Ranking minibinder variants against S23 ribosomal protein

The target is the bacterial S23 ribosomal protein: MAEKPMDLEERSAVFAIDVRSFVRKLPRTISNIEDVKQLVRASGSVAANCIEADEALGEKDRVMKFRTCRKEAKESQLWLRLVYTAGNTGIEETQRQLRQEAHELKLIFSSIVKKLE

The starting minibinder is: SRRARRRRGEAQLAAVFAETEPIERVTDASEFVDASIALVNSIADRVSDPDVRLAGVRENLRKVLRFAQSVGDPDLVRRVERAAADVARRLQ

Structure prediction before any mutation:
């Protein structure tokens, strides 16, 4: 009956996928070419480090991987803020949604890190 | 008219979001949940069109519940569920 919560690993992967769909819509300005590379790397790193945290053998290593997830989510927020949307309202709405998701992921990872420290 | 009421409701919803502290300034999960609940209550209180109001309340409750569940904190989940029950009573 209750909706099953999406696990954090899957949620992080979906975020990275949604970033990749979003960047295909962006104008190919000089800054976007560079900023998209950084955004794609950072969003992928969130997901990859979440997998590594889930597979960690020790608590210290697990905390370190979640700290990395938090950092990369914060970096994703920066790159999402910087990319140029050319005033396209549909693209701007997607940008806002992704910035919110990155922020939520940062807060989730922050809460996990706080609990494990 | 129905169309005018809907437009006014959408403008009211936009105003609620514009007056809300940007989510990017919230620094922890408990603050995020509380700010989200406050937003839901503002939508319920200030949006006059019942269809726009219901949609806004339901969508934002869904989002904060998902967040609380992702954090894995039972107290946050219970807080959201209590807020959802309270709003449901007010809107029935």
């Amino acid at each position: 009956m209750a909706e099953k919560p999406m696990d954090l690993e899957e949620r992080s992967a979906v975020f990275a996928i949604d970033v990749r769909s979003f960047v295909r819509k962006l104008p190919r300005t000089i800054s976007n070419i560079e900023d998209v590379k950084q955004l794609v790397r950072a969003s992928g790193s969130v997901a990859a480090n979440c997998i590594e945290a889930d597979e960690a053998l020790g608590e210290k290593d697990r905390v370190m991987k979640f700290r990395t997830c938090r950092k990369e989510a914060k970096e994703s927020q920066l790159w999402l803020r910087l990319v140029y949307t050319a005033g396209n309202t549909g693209i701007e709405e997607t940008q806002r949604q992704l910035r919110q998701e990155a922020h939520e992921l940062k807060l989730i990872f922050s809460s996990i890190v706080k609990k494990l420290e | 008219s129905r169309r005018a009421r809907r437009r006014r409701g959408e403008a009211q919803l936009a105003a609620v979001f514009a007056e809300t502290e940007p989510i990017e300034r919230v620094t922890d999960a408990s603050e995020f949940v509380d700010a989200s609940i406050a937003l839901v209550n503002s939508i319920a209180d200030r949006v006059s069109d019942p269809d726009v109001r219901l949609a806004g309340v339901r969508e934002n409750l869904r989002k904060v519940l998902r967040f609380a569940q992702s954090v894995g904190d039972p107290d946050l989940v219970r807080r959201v569920e209590r807020a959802a029950a309270d709003v449901a009573r007010r809107l029935q």

All structures and binding outcomes here are computed predictions, not laboratory measurements.

The first candidate makes the replacement K63R in the binder's fourth helix, where K63 has no steady contact with the target. Will the target be bound less tightly? No, it is predicted to be bound far more tightly, and this candidate becomes the current lead. R63 rests against target E104 and forms a salt bridge with it. Arginine's longer reach and broad charged end probably engage a carboxylate that lysine misses.

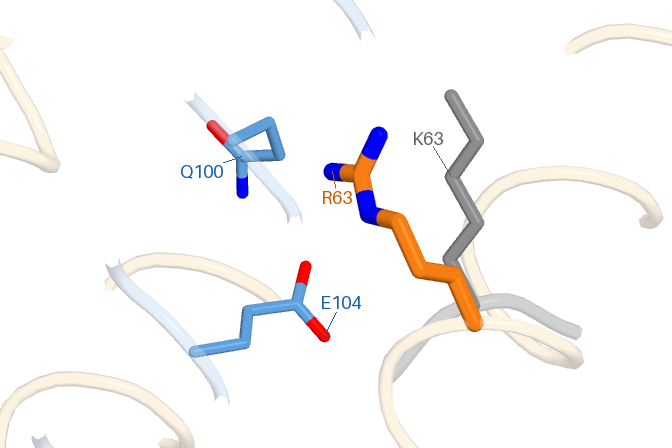
K63R near target Q100 and E104, with the old side chain gray, the new one orange and target residues blue. Here and below, any dashes link polar atoms that lie close in one sampled model; the description keeps to bonds found in a majority of the models.

One helical turn along, binder F67 lies against target E104, L107 and I108. Is F67Y likely to make the binder stickier? No, it is predicted to be far less sticky, and F67 stays. The variant cannot be placed reliably on the target, so its contacts are unknown. The added hydroxyl may crowd a snug site or be buried without a partner.

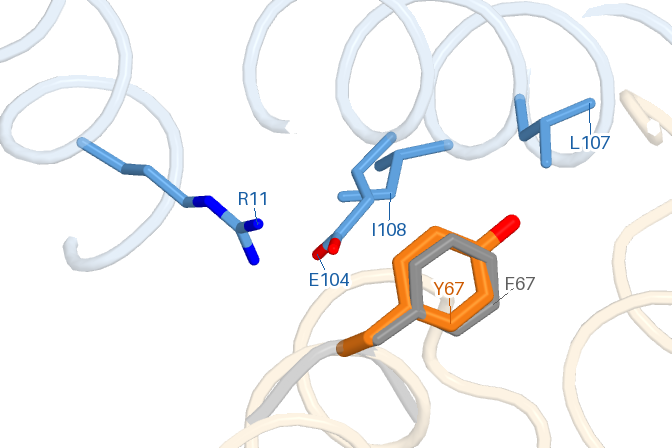
F67Y laid onto the earlier pose, with target R11, E104, L107 and I108.

R66Q/F67Y/V71S combines that tyrosine with two replacements on the same helix. Binder R66 touches target R11 despite their like charges, and binder V71 touches target I108. How should this candidate rank against the current lead? Far below it in predicted binding, so it is set aside. No dependable arrangement emerges. F67Y could account for the loss by itself, leaving the other two replacements unjudged.

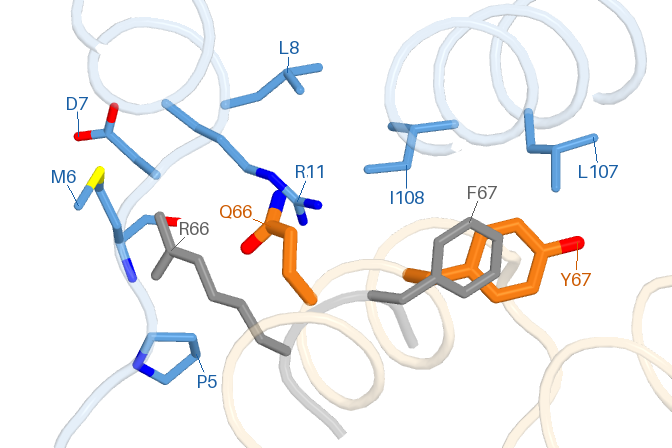
R66Q and F67Y near target L8, R11, L107 and I108.

F17L/I23L/S70H spans the binder's first, second and fourth helices. F17 has no steady partner, I23 makes a backbone hydrogen bond to target H103, and S70 hydrogen-bonds to target R11 and touches target I108. Would this be an affinity-maturing change? Yes, predicted affinity rises, and all three replacements are carried forward. L17 still has no steady partner, and L23 keeps the backbone bond. H70 retains serine's contacts, leans on target L8 and R11, and hydrogen-bonds to the backbone of target M6. Binder V71 also gains contacts with target S111 and K115. The larger histidine seems the likeliest contributor, but no candidate isolates it.

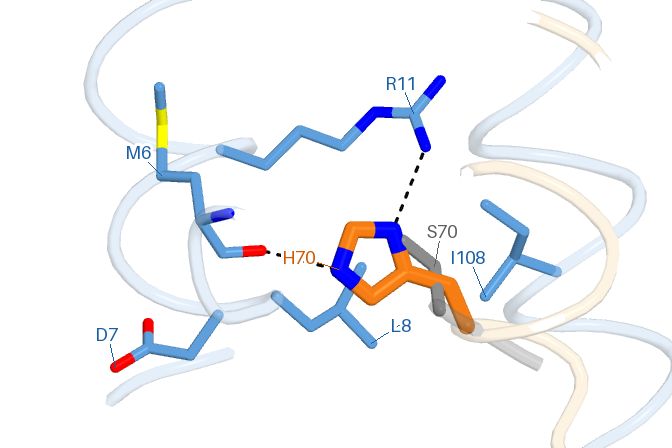
S70H among target M6, D7, L8, R11 and I108.

F67K puts lysine in place of the binder ring that meets target E104, L107 and I108. Does it reduce affinity? Yes, predicted affinity falls sharply, and the current lead stands. The modelled complex is too uncertain to give contacts. Although lysine might pair with target E104, it probably cannot cover the two neighboring hydrophobic side chains as phenylalanine does.

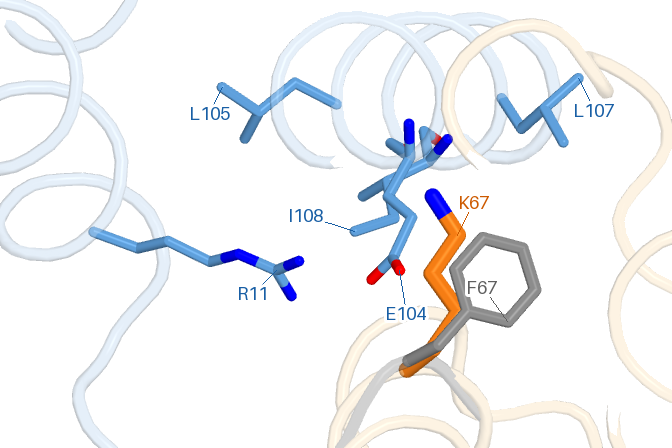
F67K laid onto the earlier pose, with target R11, E104, L105, L107 and I108.

In the binder, loop residue V26 makes a backbone hydrogen bond to target H103, R66 touches target R11, and V71 contacts target I108, S111 and K115. Does V26W/R66W/V71Q bind more tightly or more loosely than the current lead? Far more loosely, by prediction, and it is dropped. No trustworthy binding position is found. Two bulky tryptophans may crowd the interface, or glutamine may spoil a hydrophobic contact, but the effects cannot be separated.

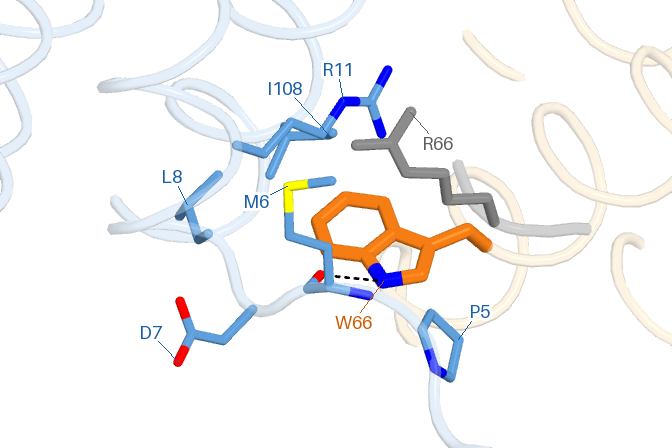
R66W near target M6, L8, R11 and I108.

On the binder's third helix, F32 sits against target H103, E104 and L107. Will the target be bound less tightly after F32S? Yes, predicted binding weakens, and the serine is not kept. S32 only grazes target L107. Elsewhere, binder L23 gains contact with target Q100, while binder V71 loses target S111. Serine is probably too small to cover the surface beneath the ring.

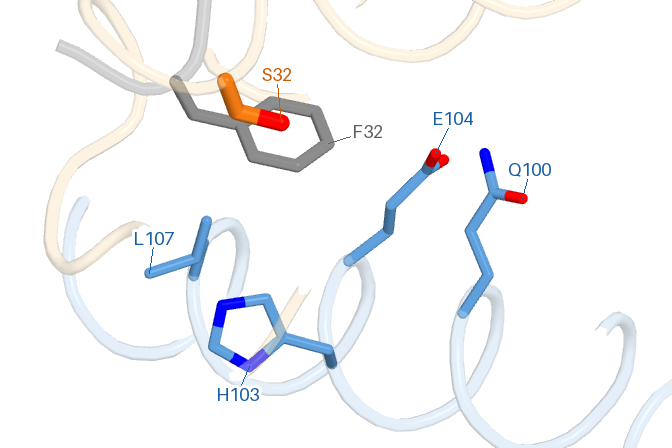
F32S facing target Q100, H103, E104 and L107.

F32Y adds a hydroxyl to the same binder ring over target H103, E104 and L107. Is it likely to make the binder stickier? Yes, it is predicted to be stickier, and it becomes the current lead. Y32 keeps those contacts and adds a hydrogen bond to target E104. Binder L17 now reaches target R96, and binder R63 pairs with target E101 while nearing the like charge of target R11. Binder V71 and G72 lose contacts with target S111 and K115, respectively. Tyrosine probably suits this site because its ring preserves the packing while its hydroxyl finds a partner.

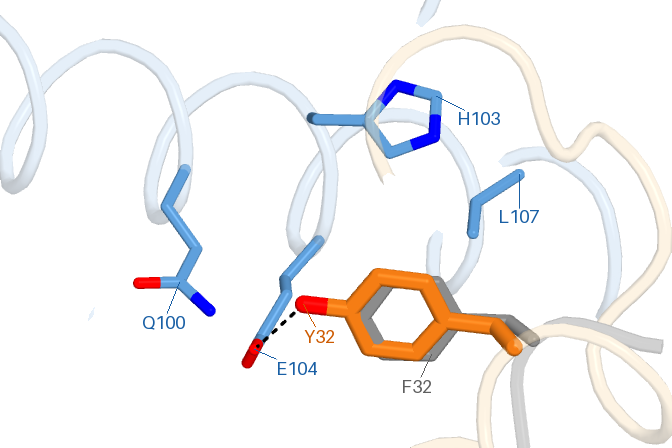
F32Y facing target Q100, H103, E104 and L107.

L17E/R62Y/R63H alters binder L17, which touches target R96; binder R62, a fourth-helix residue with no steady partner; and binder R63, which touches target Q100 and forms salt bridges with target E101 and E104. Where should it rank against the current lead? Far below in predicted binding, so none of these replacements is kept. E17 and Y62 make no lasting contact, while H63 touches and hydrogen-bonds to target E104. Losing the salt bridges to a shorter, mostly neutral side chain is a plausible cause, though the other replacements may contribute.

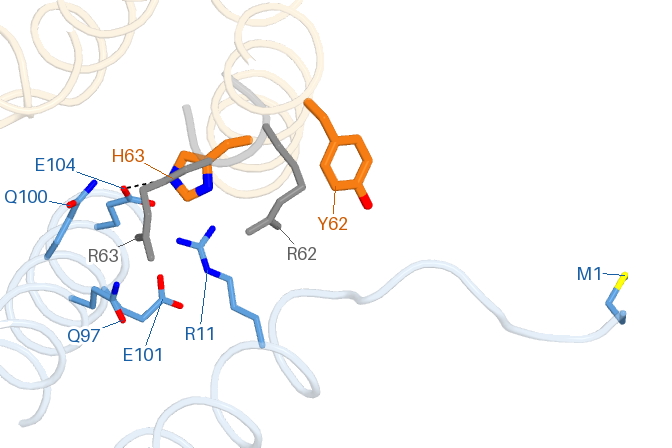
R63H and R62Y near target R11, Q100, E101 and E104.

V26A trims the binder loop residue whose backbone bonds to target H103. Would it count as affinity-maturing? Yes, computed affinity improves, and A26 joins the current lead. The backbone bond persists. Among other shifts, binder T20 takes over from L17 against target R96, binder G72 regains its backbone bond to target K115, and binder R63 no longer sits close to target R11. The unchanged local contact does not explain the gain, though a smaller side chain may let the binder settle differently.

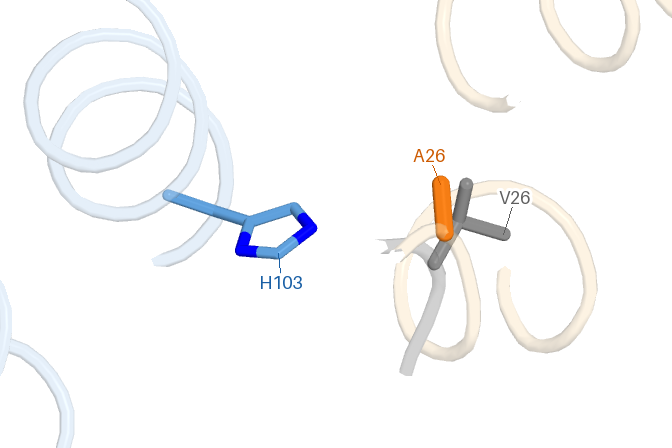
V26A beside target H103.

A26S gives a hydroxyl to that same residue, whose contact is still the backbone bond to target H103. Does it bind more tightly or more loosely? Neither; it is predicted to bind about as well, and A26 remains. S26 keeps the backbone bond and adds another hydrogen bond to target H103. The new bond may only repay the cost of taking the hydroxyl out of water.

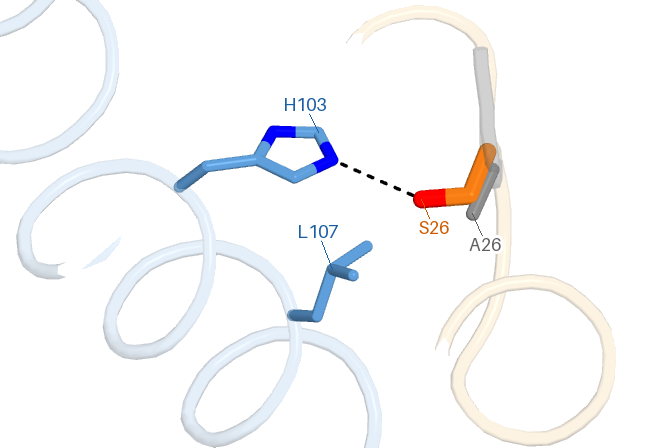
A26S beside target H103 and L107.

Binder loop residue D28 brushes target L107, binder R66 touches target R11, and binder F67 covers target E104, L107 and I108. Does D28E/R66K/F67I reduce affinity? Yes, the predicted reduction is large, and the current lead is unchanged. The candidate's placement is uncertain. Two replacements preserve charge, so suspicion falls on the loss of the flat ring at 67, although F67I is not tested alone.

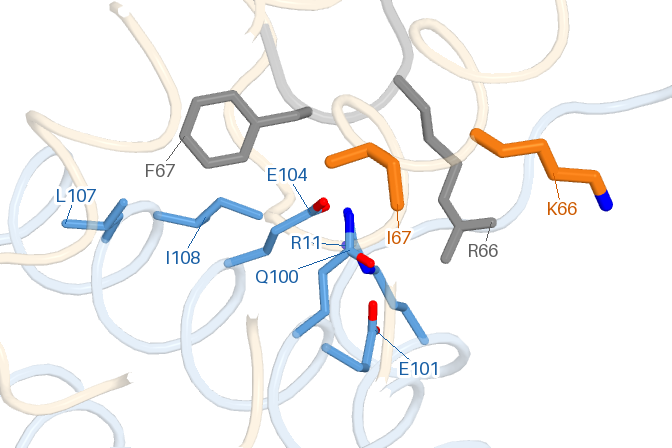
F67I and R66K laid onto the earlier pose, with target R11, E104, L107 and I108.

On the binder's second helix, E24 now makes only glancing contact with target R99 and H103. Will the target be bound less tightly after E24D? No, predicted binding is about equally tight, and E24 is retained. D24 merely skims target H103, and binder T20 loses target R96. Shortening an already marginal side chain apparently costs little.

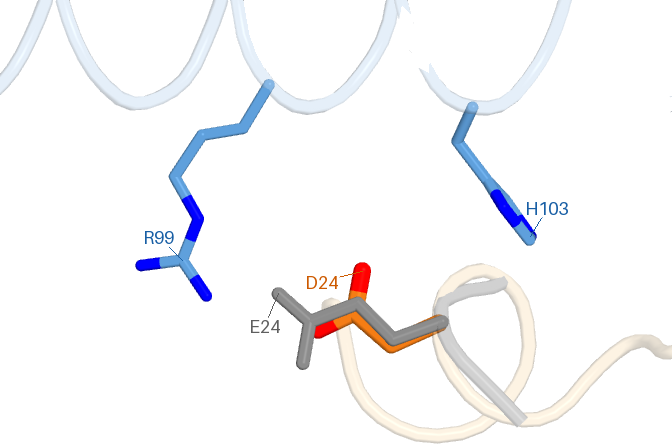
E24D near target R99 and H103.

E24D/Y32F/F67Y pairs that shortening with moving a hydroxyl between the binder's two interface rings. Y32 hydrogen-bonds to target Q100 and E104 and lies over target H103 and L107, while F67 meets target E104, L107 and I108. Is the binder likely to become stickier? No, it is expected to be far less sticky, and the candidate is discarded. No reliable contacts can be read. Since F67Y alone is damaging and Y32F reverses a favorable replacement, the two ring sites appear to have different needs.

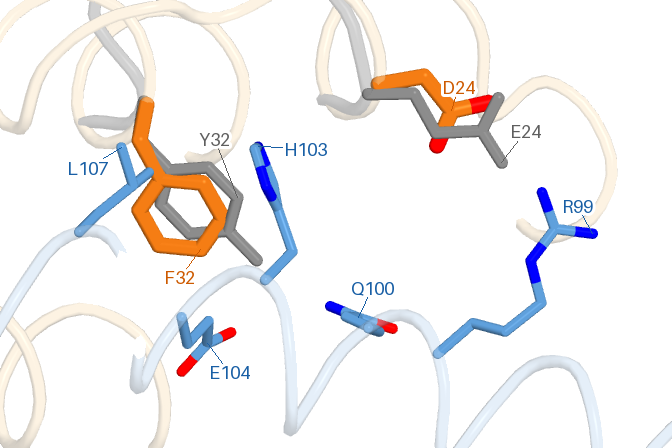
Y32F and E24D laid onto the earlier pose, with target R99, Q100, H103, E104 and L107.

V64P places proline in the binder's fourth helix, where V64 has no steady target contact. How should it rank against the current lead? About level in predicted binding, so V64 stays. P64 likewise has no steady partner, while binder R63 regains its salt bridge to target E101 and binder T20 loses target R96. Proline usually strains a helix, so this apparent tolerance says little about folding stability.

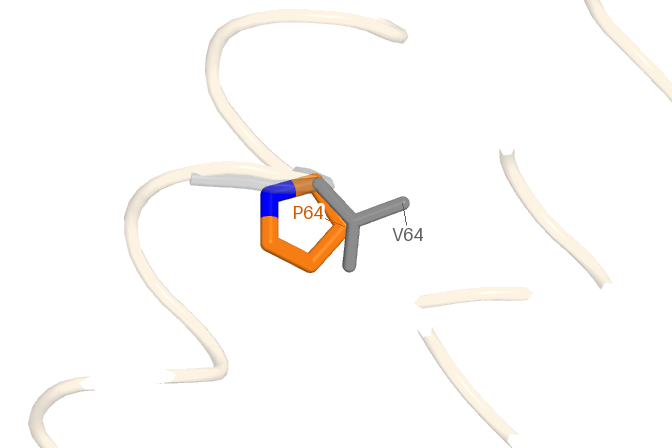
V64P, with no target residue close enough to be drawn.

At the end of that helix, binder V71 touches target I108 and makes a backbone hydrogen bond to target K115. Would V71Y mature affinity? No, it greatly erodes predicted affinity, and valine is kept. Y71 lies against target L107 and S111 instead, giving up both of valine's contacts, and binder G72 also loses its bond to target K115. The large ring probably displaces the end of the helix.

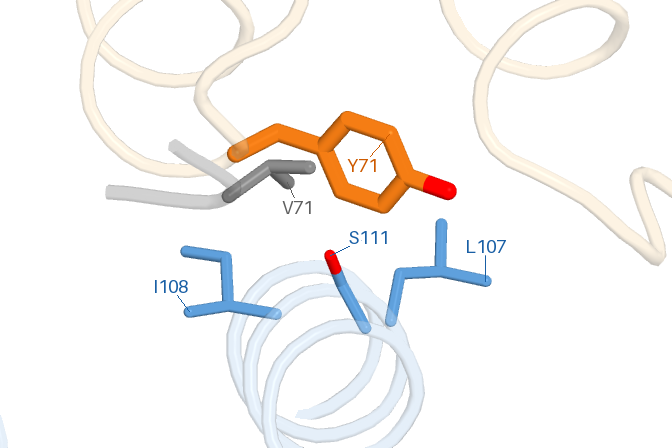
V71Y near target L107, I108 and S111.

In the current lead, binder R63 only lightly contacts target Q100, E101 and E104. Does R63P bind more tightly or more loosely? Far more loosely, according to the prediction, so arginine remains. P63 makes no steady contact, binder R66 stops resting on target R11, and binder T20 loses target R96. Arginine's light contacts hardly explain so large a drop. Proline may both remove attraction to the acidic patch and distort the helix, although it is tolerated one position along.

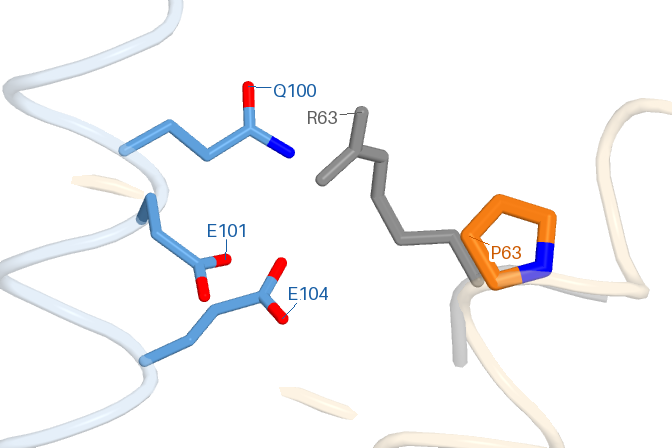
R63P near target Q100, E101 and E104.

The best design overall carries F17L/I23L/V26A/F32Y/K63R/S70H and is predicted to bind far better than the start, with a confidently modelled interface. Its sequence is: SRRARRRRGEAQLAAVLAETEPLERATDASEYVDASIALVNSIADRVSDPDVRLAGVRENLRRVLRFAQHVGDPDLVRRVERAAADVARRLQ

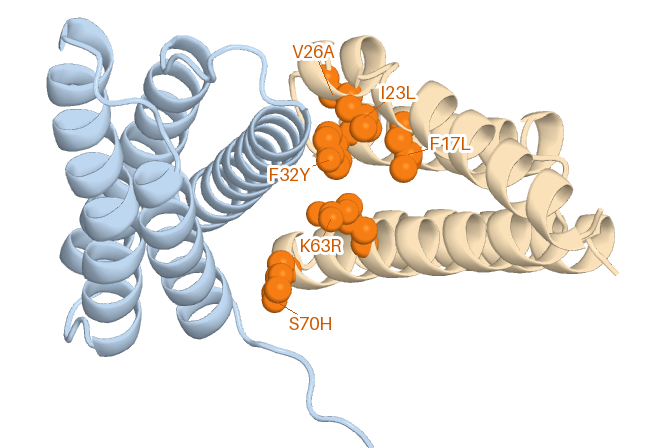
The final complex, with the target pale blue, the binder pale orange and side chains that differ from the start as orange spheres.

The predictions favor a binder that covers target H103, E104, L107 and I108 with two aromatic rings: phenylalanine at 67, and tyrosine at 32, where it can hydrogen-bond to target Q100 and E104. They favor arginine at binder position 63, facing the acidic target E101 and E104, and compact valine at 71 against target I108. Histidine at binder position 70 reaches target M6 and R11, though its benefit is seen only alongside other replacements. Backbone hydrogen bonds hold the flanks, from binder positions 23 and 26 to target H103 and from 71 and 72 to target K115, with a small side chain preferred at 26.

On the binder, the predictions argue against tyrosine or lysine at 67, serine at 32, lysine or proline at 63, and a bulky tyrosine at 71. An added hydroxyl has to be judged by its site: it improves predicted binding at 32, changes little at 26 and is very costly at 67.